Fitting a minibinder to 6-carboxy-5,6,7,8-tetrahydropterin synthase

How do you grip a surface where greasy side chains sit among charges that water already solvates well? That is the problem at this site on bacterial 6-carboxy-5,6,7,8-tetrahydropterin synthase, where strands, helices and loops present hydrophobic, acidic and basic groups side by side. Every structure and outcome here is computed, and none comes from a measurement.

Target sequence: MFEIRVKHKFIARHALTNYRGATEKSHNHEWLCEAFIRSENLDEAGCAVDFIKVDEALSKITSEIEGSDVNAHPFFNGKSPSAENMAFFIFKKLESKIENHGAKLVRVTISEDPDHAASFIRE

Starting binder, 68 residues: QPSPSIRARKIRRLIRKLIRALRELARAARRARSRPRGRGGRADAEDEIEFDIELARFYLRELREVLQ

Computed backbone of the complex, before any changes:
Amino acid sequence: MFEIRVKHKFIARHALTNYRGATEKSHNHEWLCEAFIRSENLDEAGCAVDFIKVDEALSKITSEIEGSDVNAHPFFNGKSPSAENMAFFIFKKLESKIENHGAKLVRVTISEDPDHAASFIRE
Amino acid sequence: QPSPSIRARKIRRLIRKLIRALRELARAARRARSRPRGRGGRADAEDEIEFDIELARFYLRELREVLQ
Repeated sequence: MFEIRVKHKFIARHALTNYRGATEKSHNHEWLCEAFIRSENLDEAGCAVDFIKVDEALSKITSEIEGSDVNAHPFFNGKSPSAENMAFFIFKKLESKIENHGAKLVRVTISEDPDHAASFIRE
Repeated sequence: QPSPSIRARKIRRLIRKLIRALRELARAARRARSRPRGRGGRADAEDEIEFDIELARFYLRELREVLQ
């Protein structure tokens, strides 16, 4: 079993909803997104997945929220844009873009700063 | 590990994002100049300008790191 990690940094604003009964003031973070993919197989070049394709797919997904207010994205209508829900959003969008023969997206981790992160994990 | 193709694609992507951030900064500055003389809107306009500046600084930093 092989595992690879692709990471992507971006800036976006967010405000937690229903936090202690209210919506907090909008603020931004430098978000770190890490996607973990596992595969039992390697291709002829010895690669579990094509990094270029994964990096482009992840970039396209994060561009839906990057440089903007995450609360305004339709996925977060009725969902607080917590690190947990952002990880889930990215996981659901990315998993269908992972091609192939035994490769699976297993985790997306969103860090709001070096000390605080949340993950969506499928096992 | 990273191929020259991956590095080149990242550079082009960061340049596009930087240009977009600078365009958004210019729009925010124009909106701030044309806003009504109310005080409530000034704080929001300044927040938008500051966010766009921070975004542009972020992309410049990322470009410098890739080019090292």

The binder's first helix runs past target Ile52, Glu56 and Glu66, while its second crosses the strands around target Ile11. Each candidate makes one or two swaps in the working design, meaning the best binder so far.

Candidate 1. Leu55→Met and Glu65→Tyr alter the second helix, where the leucine rests on target Ile11 and Gly67 and the glutamate pairs with target Lys9. Together they make no difference to predicted binding and are set aside. Methionine keeps leucine's contacts while tyrosine finds no steady partner, suggesting that this salt bridge is dispensable.

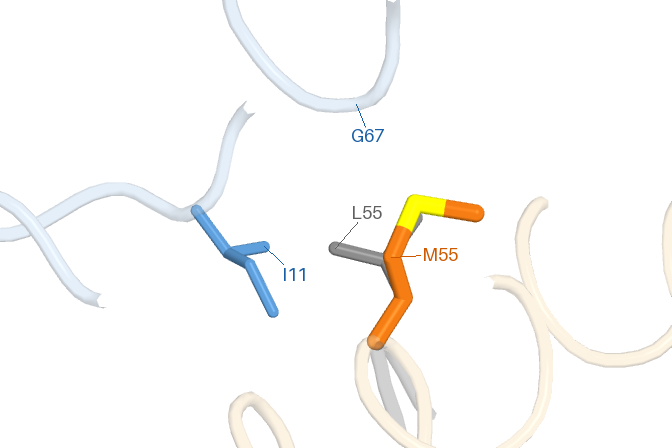
Leu55→Met beside target Ile11 and Gly67, with the old side chain gray, the new one orange and target residues blue. Only one of the repeated predictions is pictured each time, with dashes for its possible hydrogen bonds; the text follows the consensus of the predictions, so the two can differ.

Candidate 2. Phe58→Pro replaces a second-helix ring that lies across target Lys9, Phe10, Ile11 and Glu30. Against the working design, this variant is predicted to bind more weakly. It has no reliable placement on the target, plausibly because proline both removes the ring and disrupts the helix.

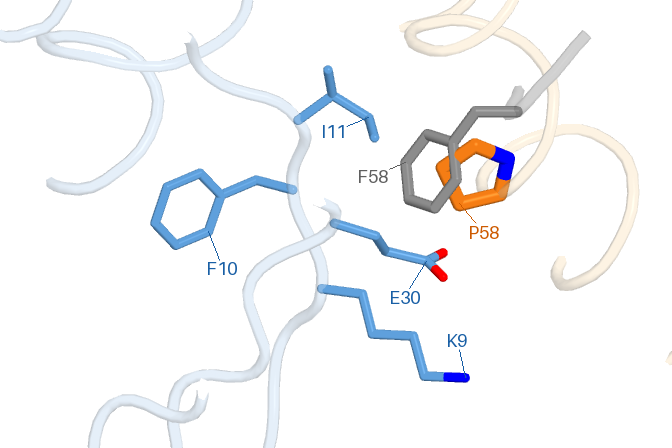
Phe58→Pro with target Lys9, Phe10, Ile11 and Glu30.

Candidate 3. Phe58→Asn trades the same ring, on the same target strands, for a small amide. Modelled binding is weaker than the working design's, so phenylalanine stays. The bound arrangement is again uncertain, and a loss without proline points to the missing ring itself.

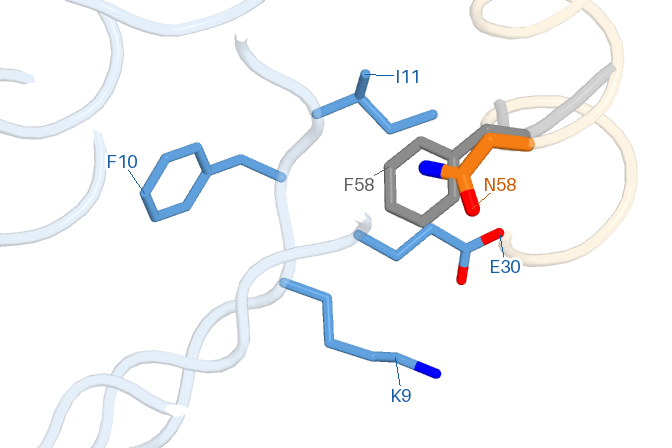
Phe58→Asn, laid onto the earlier design's pose, with target Lys9, Phe10, Ile11 and Glu30.

Candidate 4. Lys17→Arg changes a first-helix salt bridge to target Glu66, and Leu55→Ser shrinks the residue on target Ile11 and Gly67. The pair is a keeper, with better predicted binding, and enters the working design. Arginine retains the bridge and adds a hydrogen bond to Glu66's backbone, while serine touches only Ile11. Binder Arg13 also switches its salt bridge from target Asp55 to Glu66. A firmer hold on Glu66 may explain the gain, though neither swap is tested alone.

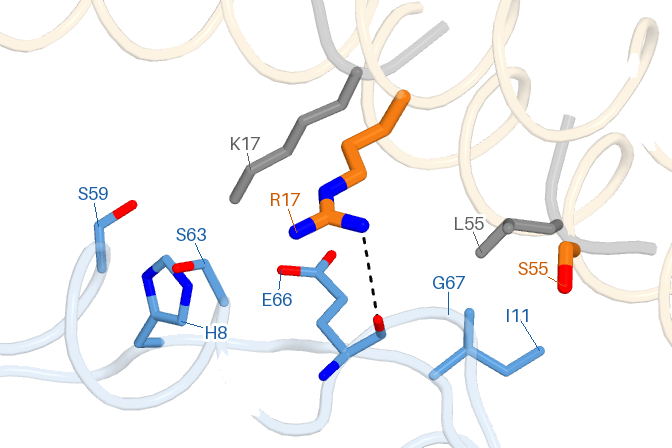
Lys17→Arg and Leu55→Ser with target residues including Ile11, Glu66 and Gly67.

Candidate 5. Ser55→Lys lengthens the side chain now touching target Ile11. I read the prediction as a gain for binding, and lysine is carried forward. It packs against target Ile11 and Gly67 and hydrogen-bonds to Gly67's backbone. Its hydrocarbon stem and amine tip probably suit a greasy patch bordered by exposed backbone.

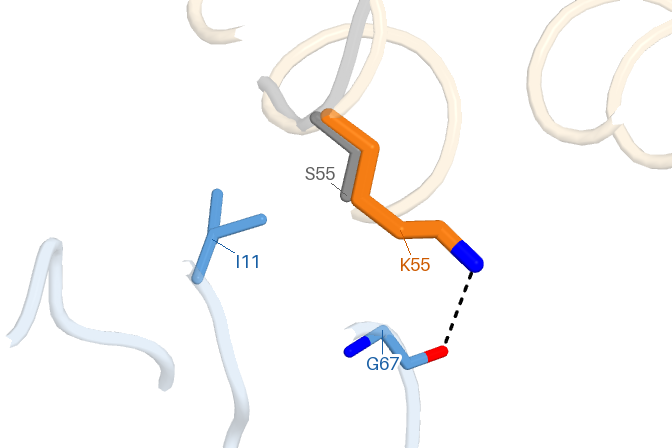
Ser55→Lys beside target Ile11 and Gly67.

Candidate 6. Arg9→Lys and Arg27→Ala both fall in the first helix, where Arg9 touches target Ile52 and pairs with target Glu56, and Arg27 has no steady target contact. The swaps leave computed binding about the same, so both arginines stay. Lysine keeps the salt bridge but loses the Ile52 contact, which apparently matters little.

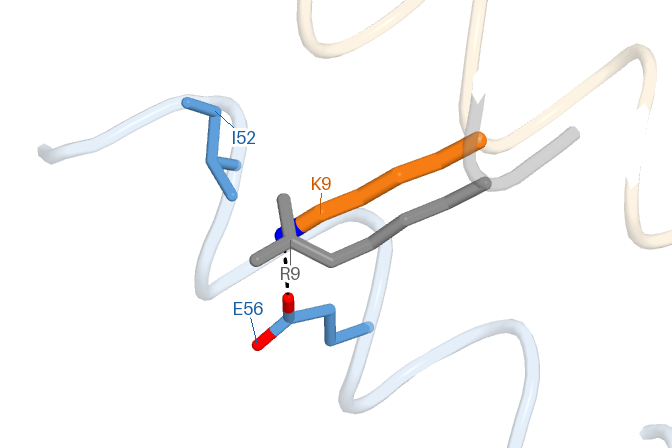
Arg9→Lys with target Ile52 and Glu56.

Candidate 7. Glu54→Leu replaces a second-helix acid that grazes target Ile11 and Asn28, while Phe58→Val replaces the ring on the target strands. Compared with the working design, the variant is expected to bind far more weakly. No dependable pose emerges. Valine is probably too short to stand in for the ring, although the leucine may share the blame.

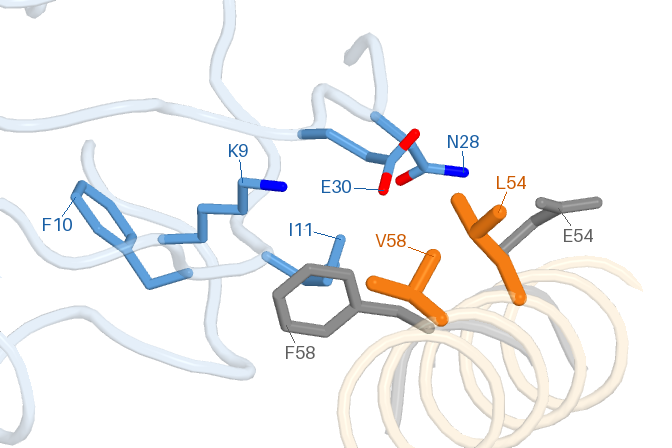
Phe58→Val and Glu54→Leu with target Lys9, Phe10, Ile11, Asn28 and Glu30.

Candidate 8. Phe51→Leu changes another second-helix ring, which spans target Ile11, Ala12, Arg13, Asn28, Gly67 and Ser68, and Glu65→Ala removes a partner of target Lys9. Predicted binding falls below that of the working design. Leucine packs only against target Arg13, with a hydrogen bond from its backbone to Asn28, and alanine makes no lasting contact. Since candidate 1 tolerates losing Glu65, the ring is the likelier cause.

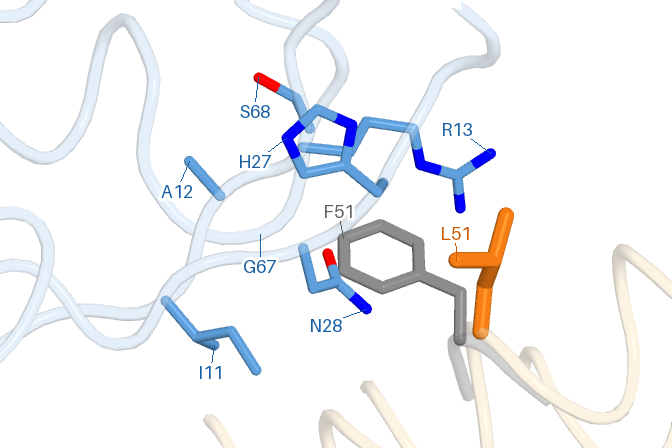
Binder Phe51→Leu with target residues including Ile11, Arg13, Asn28 and Gly67.

Candidate 9. Asp47→Ile, at a second-helix position that brushes target Arg13 and Lys25, accompanies the same Phe51→Leu swap. This one is dropped, as modelled binding is far worse. Leucine again covers little of the ring's footprint, and isoleucine finds no partner. Removing an acid near two basic residues may add to the cost.

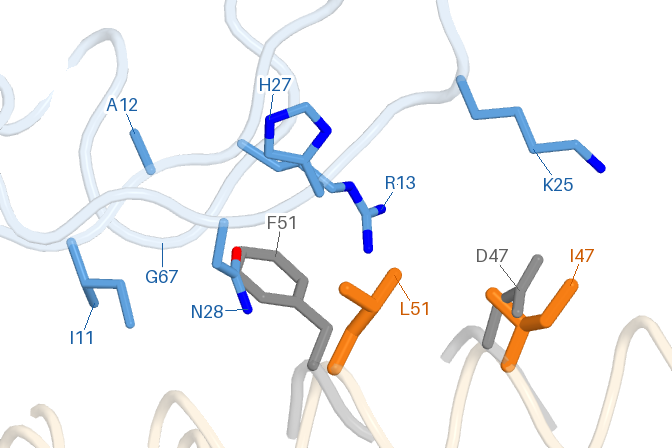
Binder Phe51→Leu and Asp47→Ile with target residues including Arg13, Lys25 and Asn28.

Candidate 10. Arg17→Ile and Lys55→Gln replace the side chains that hydrogen-bond to the target backbone at Glu66 and Gly67, respectively. The prediction amounts to a large loss for binding, and neither is kept. Isoleucine hardly reaches Glu66, and glutamine touches only target Ile11. Losing both backbone bonds is a likely reason, but their shares cannot be separated.

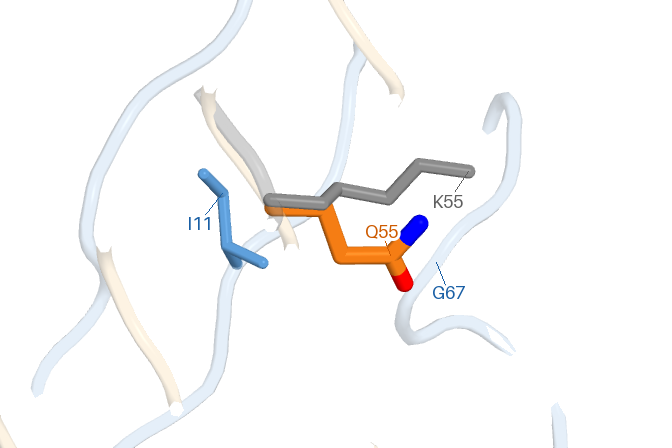
Lys55→Gln beside target Ile11 and Gly67.

Candidate 11. Ile6→Leu reshapes a first-helix residue resting on target Phe51 and Ile52. It leaves the binder's predicted affinity much as it was and is not adopted. Leucine keeps both contacts and adds target Asp55, so either branching pattern seems to fit.

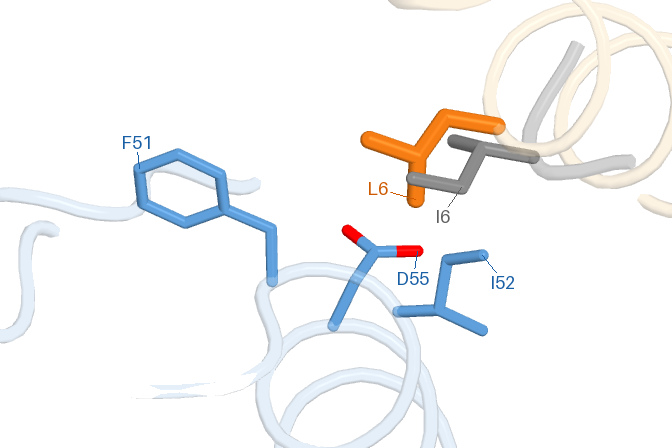
Ile6→Leu with target Phe51, Ile52 and Asp55.

Candidate 12. Arg9→Phe and Asp47→Tyr put rings in place of the arginine on target Ile52 and Glu56 and the aspartate near target Arg13 and Lys25. Variant and working design are predicted to bind about equally, so nothing changes. Phenylalanine meets target Asp55, Glu56 and Ser59, while tyrosine leans on target Arg13 and hydrogen-bonds to target Ser26. These additions may only offset the lost salt bridge.

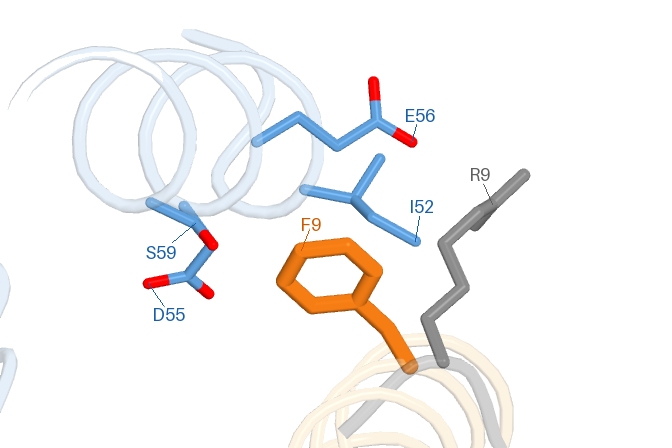
Arg9→Phe with target Ile52, Asp55, Glu56 and Ser59.

Candidate 13. Glu54→Arg reverses the charge near target Ile11 and Asn28, and Phe58→Gln replaces the ring on the strands with an amide. Computed binding is far weaker than the working design's. With no trustworthy pose, contacts cannot explain this, but it fits the other candidates lacking Phe58.

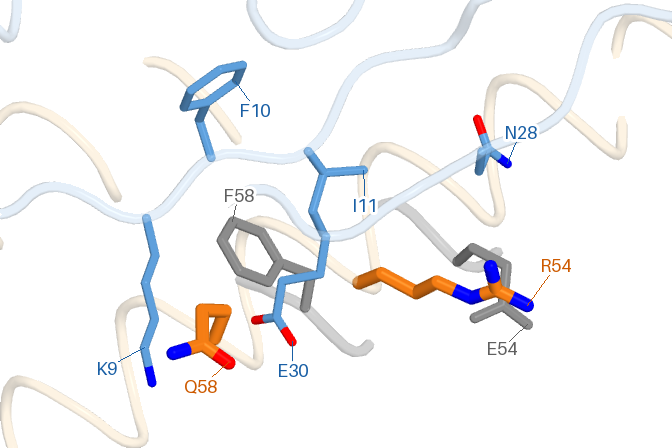
Phe58→Gln and Glu54→Arg with target Lys9, Phe10, Ile11, Asn28 and Glu30.

Candidate 14. Ser5→Ile changes a first-helix residue with no steady target contact, and Glu54→Ala trims the acid skimming target Ile11 and Asn28. Both are kept, because predicted binding improves. Isoleucine settles against target Ile52, while alanine remains only lightly engaged. The gain could come from new hydrophobic packing, from alanine's preference for helices, or from both.

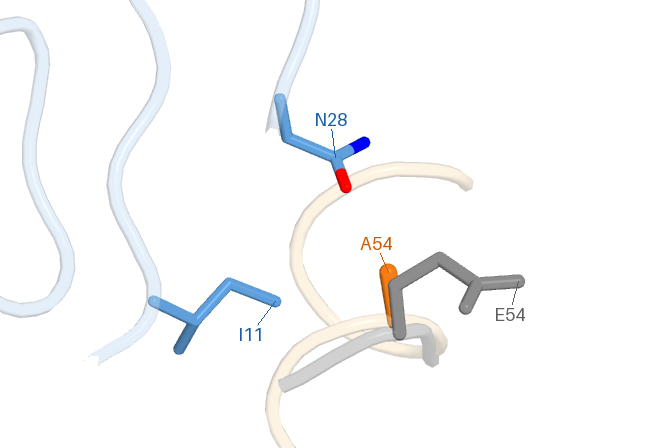
Glu54→Ala beside target Ile11 and Asn28.

Candidate 15. Lys55→Leu restores the starting residue where lysine touches target Ile11 and bonds to target Gly67's backbone. I count this as a predicted loss for binding, so lysine stays. Leucine still touches both residues but cannot make the hydrogen bond, which supports a role for lysine's amine.

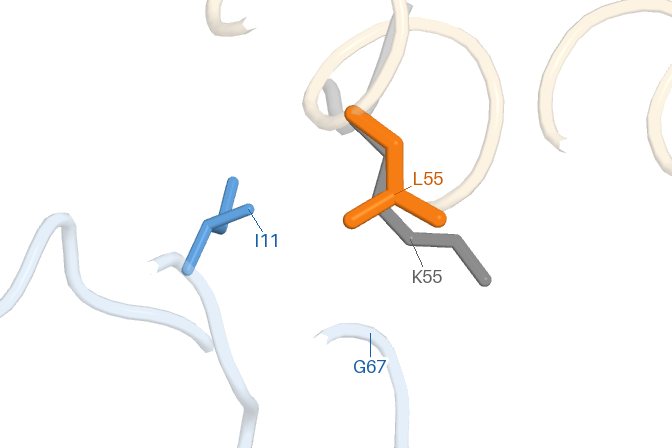
Lys55→Leu beside target Ile11 and Gly67.

Candidate 16. Pro2→Arg changes a binder loop residue with no regular target partner, and Ile6→Leu changes one now against target Phe51, Ile52 and Asp55. The swaps make modelled binding neither better nor worse and are left out. Arginine stays unengaged, and leucine gives up target Phe51 at no apparent cost.

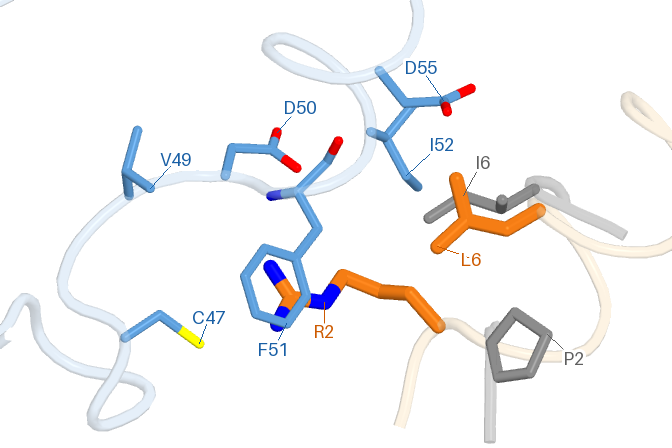
Ile6→Leu and Pro2→Arg with target residues including Phe51, Ile52 and Asp55.

Candidate 17. Ile6→Leu comes alone, at the same contact with target Phe51, Ile52 and Asp55. Set against the working design, it is expected to bind about the same, so isoleucine remains. Leucine holds Ile52 and Asp55, which seems to be enough.

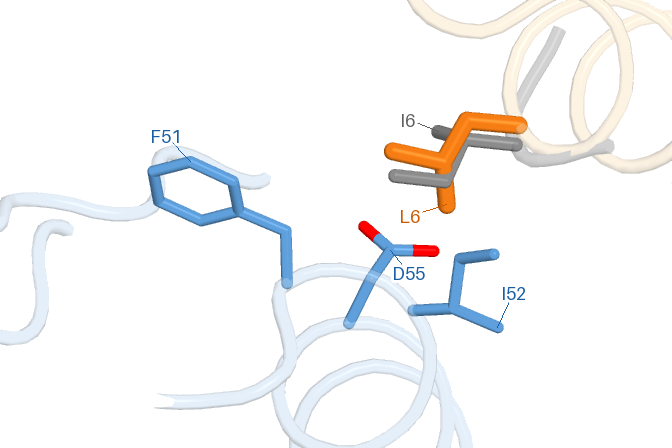
Ile6→Leu beside target Phe51, Ile52 and Asp55.

The best design overall is candidate 14, which carries Ser5→Ile, Lys17→Arg, Glu54→Ala and Leu55→Lys. It is predicted to bind far better than the starting binder, with a confidently modelled interface.

Final sequence: QPSPIIRARKIRRLIRRLIRALRELARAARRARSRPRGRGGRADAEDEIEFDIAKARFYLRELREVLQ

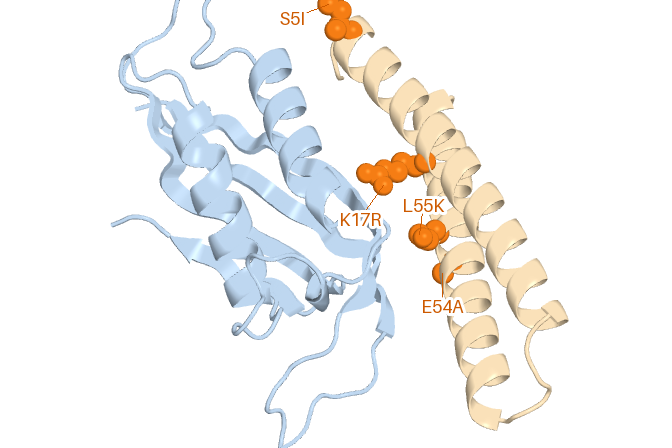
The final complex, with the target pale blue, the binder pale orange and side chains that differ from the start as orange spheres.

So what does this target want? The predictions favor two aromatic anchors on the binder's second helix: Phe58 across the strands around target Ile11, and Phe51 reaching from target Arg13 to the loop at Gly67 and Ser68. They also favor long, basic side chains that reach the target backbone, with binder Lys55 at target Gly67 and binder Arg17 at target Glu66. Single swaps support Phe58 and Lys55, whereas the case for binder Phe51 and Arg17 rests on paired ones.

Around these anchors, the favored design covers target Ile52 with aliphatic residues at binder positions 5 and 6, keeps position 54 small, and offers opposite charges to target Lys9, Arg13, Glu30 and Glu56. Binder positions 6, 9 and 65 appear to tolerate some change. The predictions argue against trading either anchor ring for a smaller or polar side chain, and against giving up the hydrogen bonds to the target's loop backbone.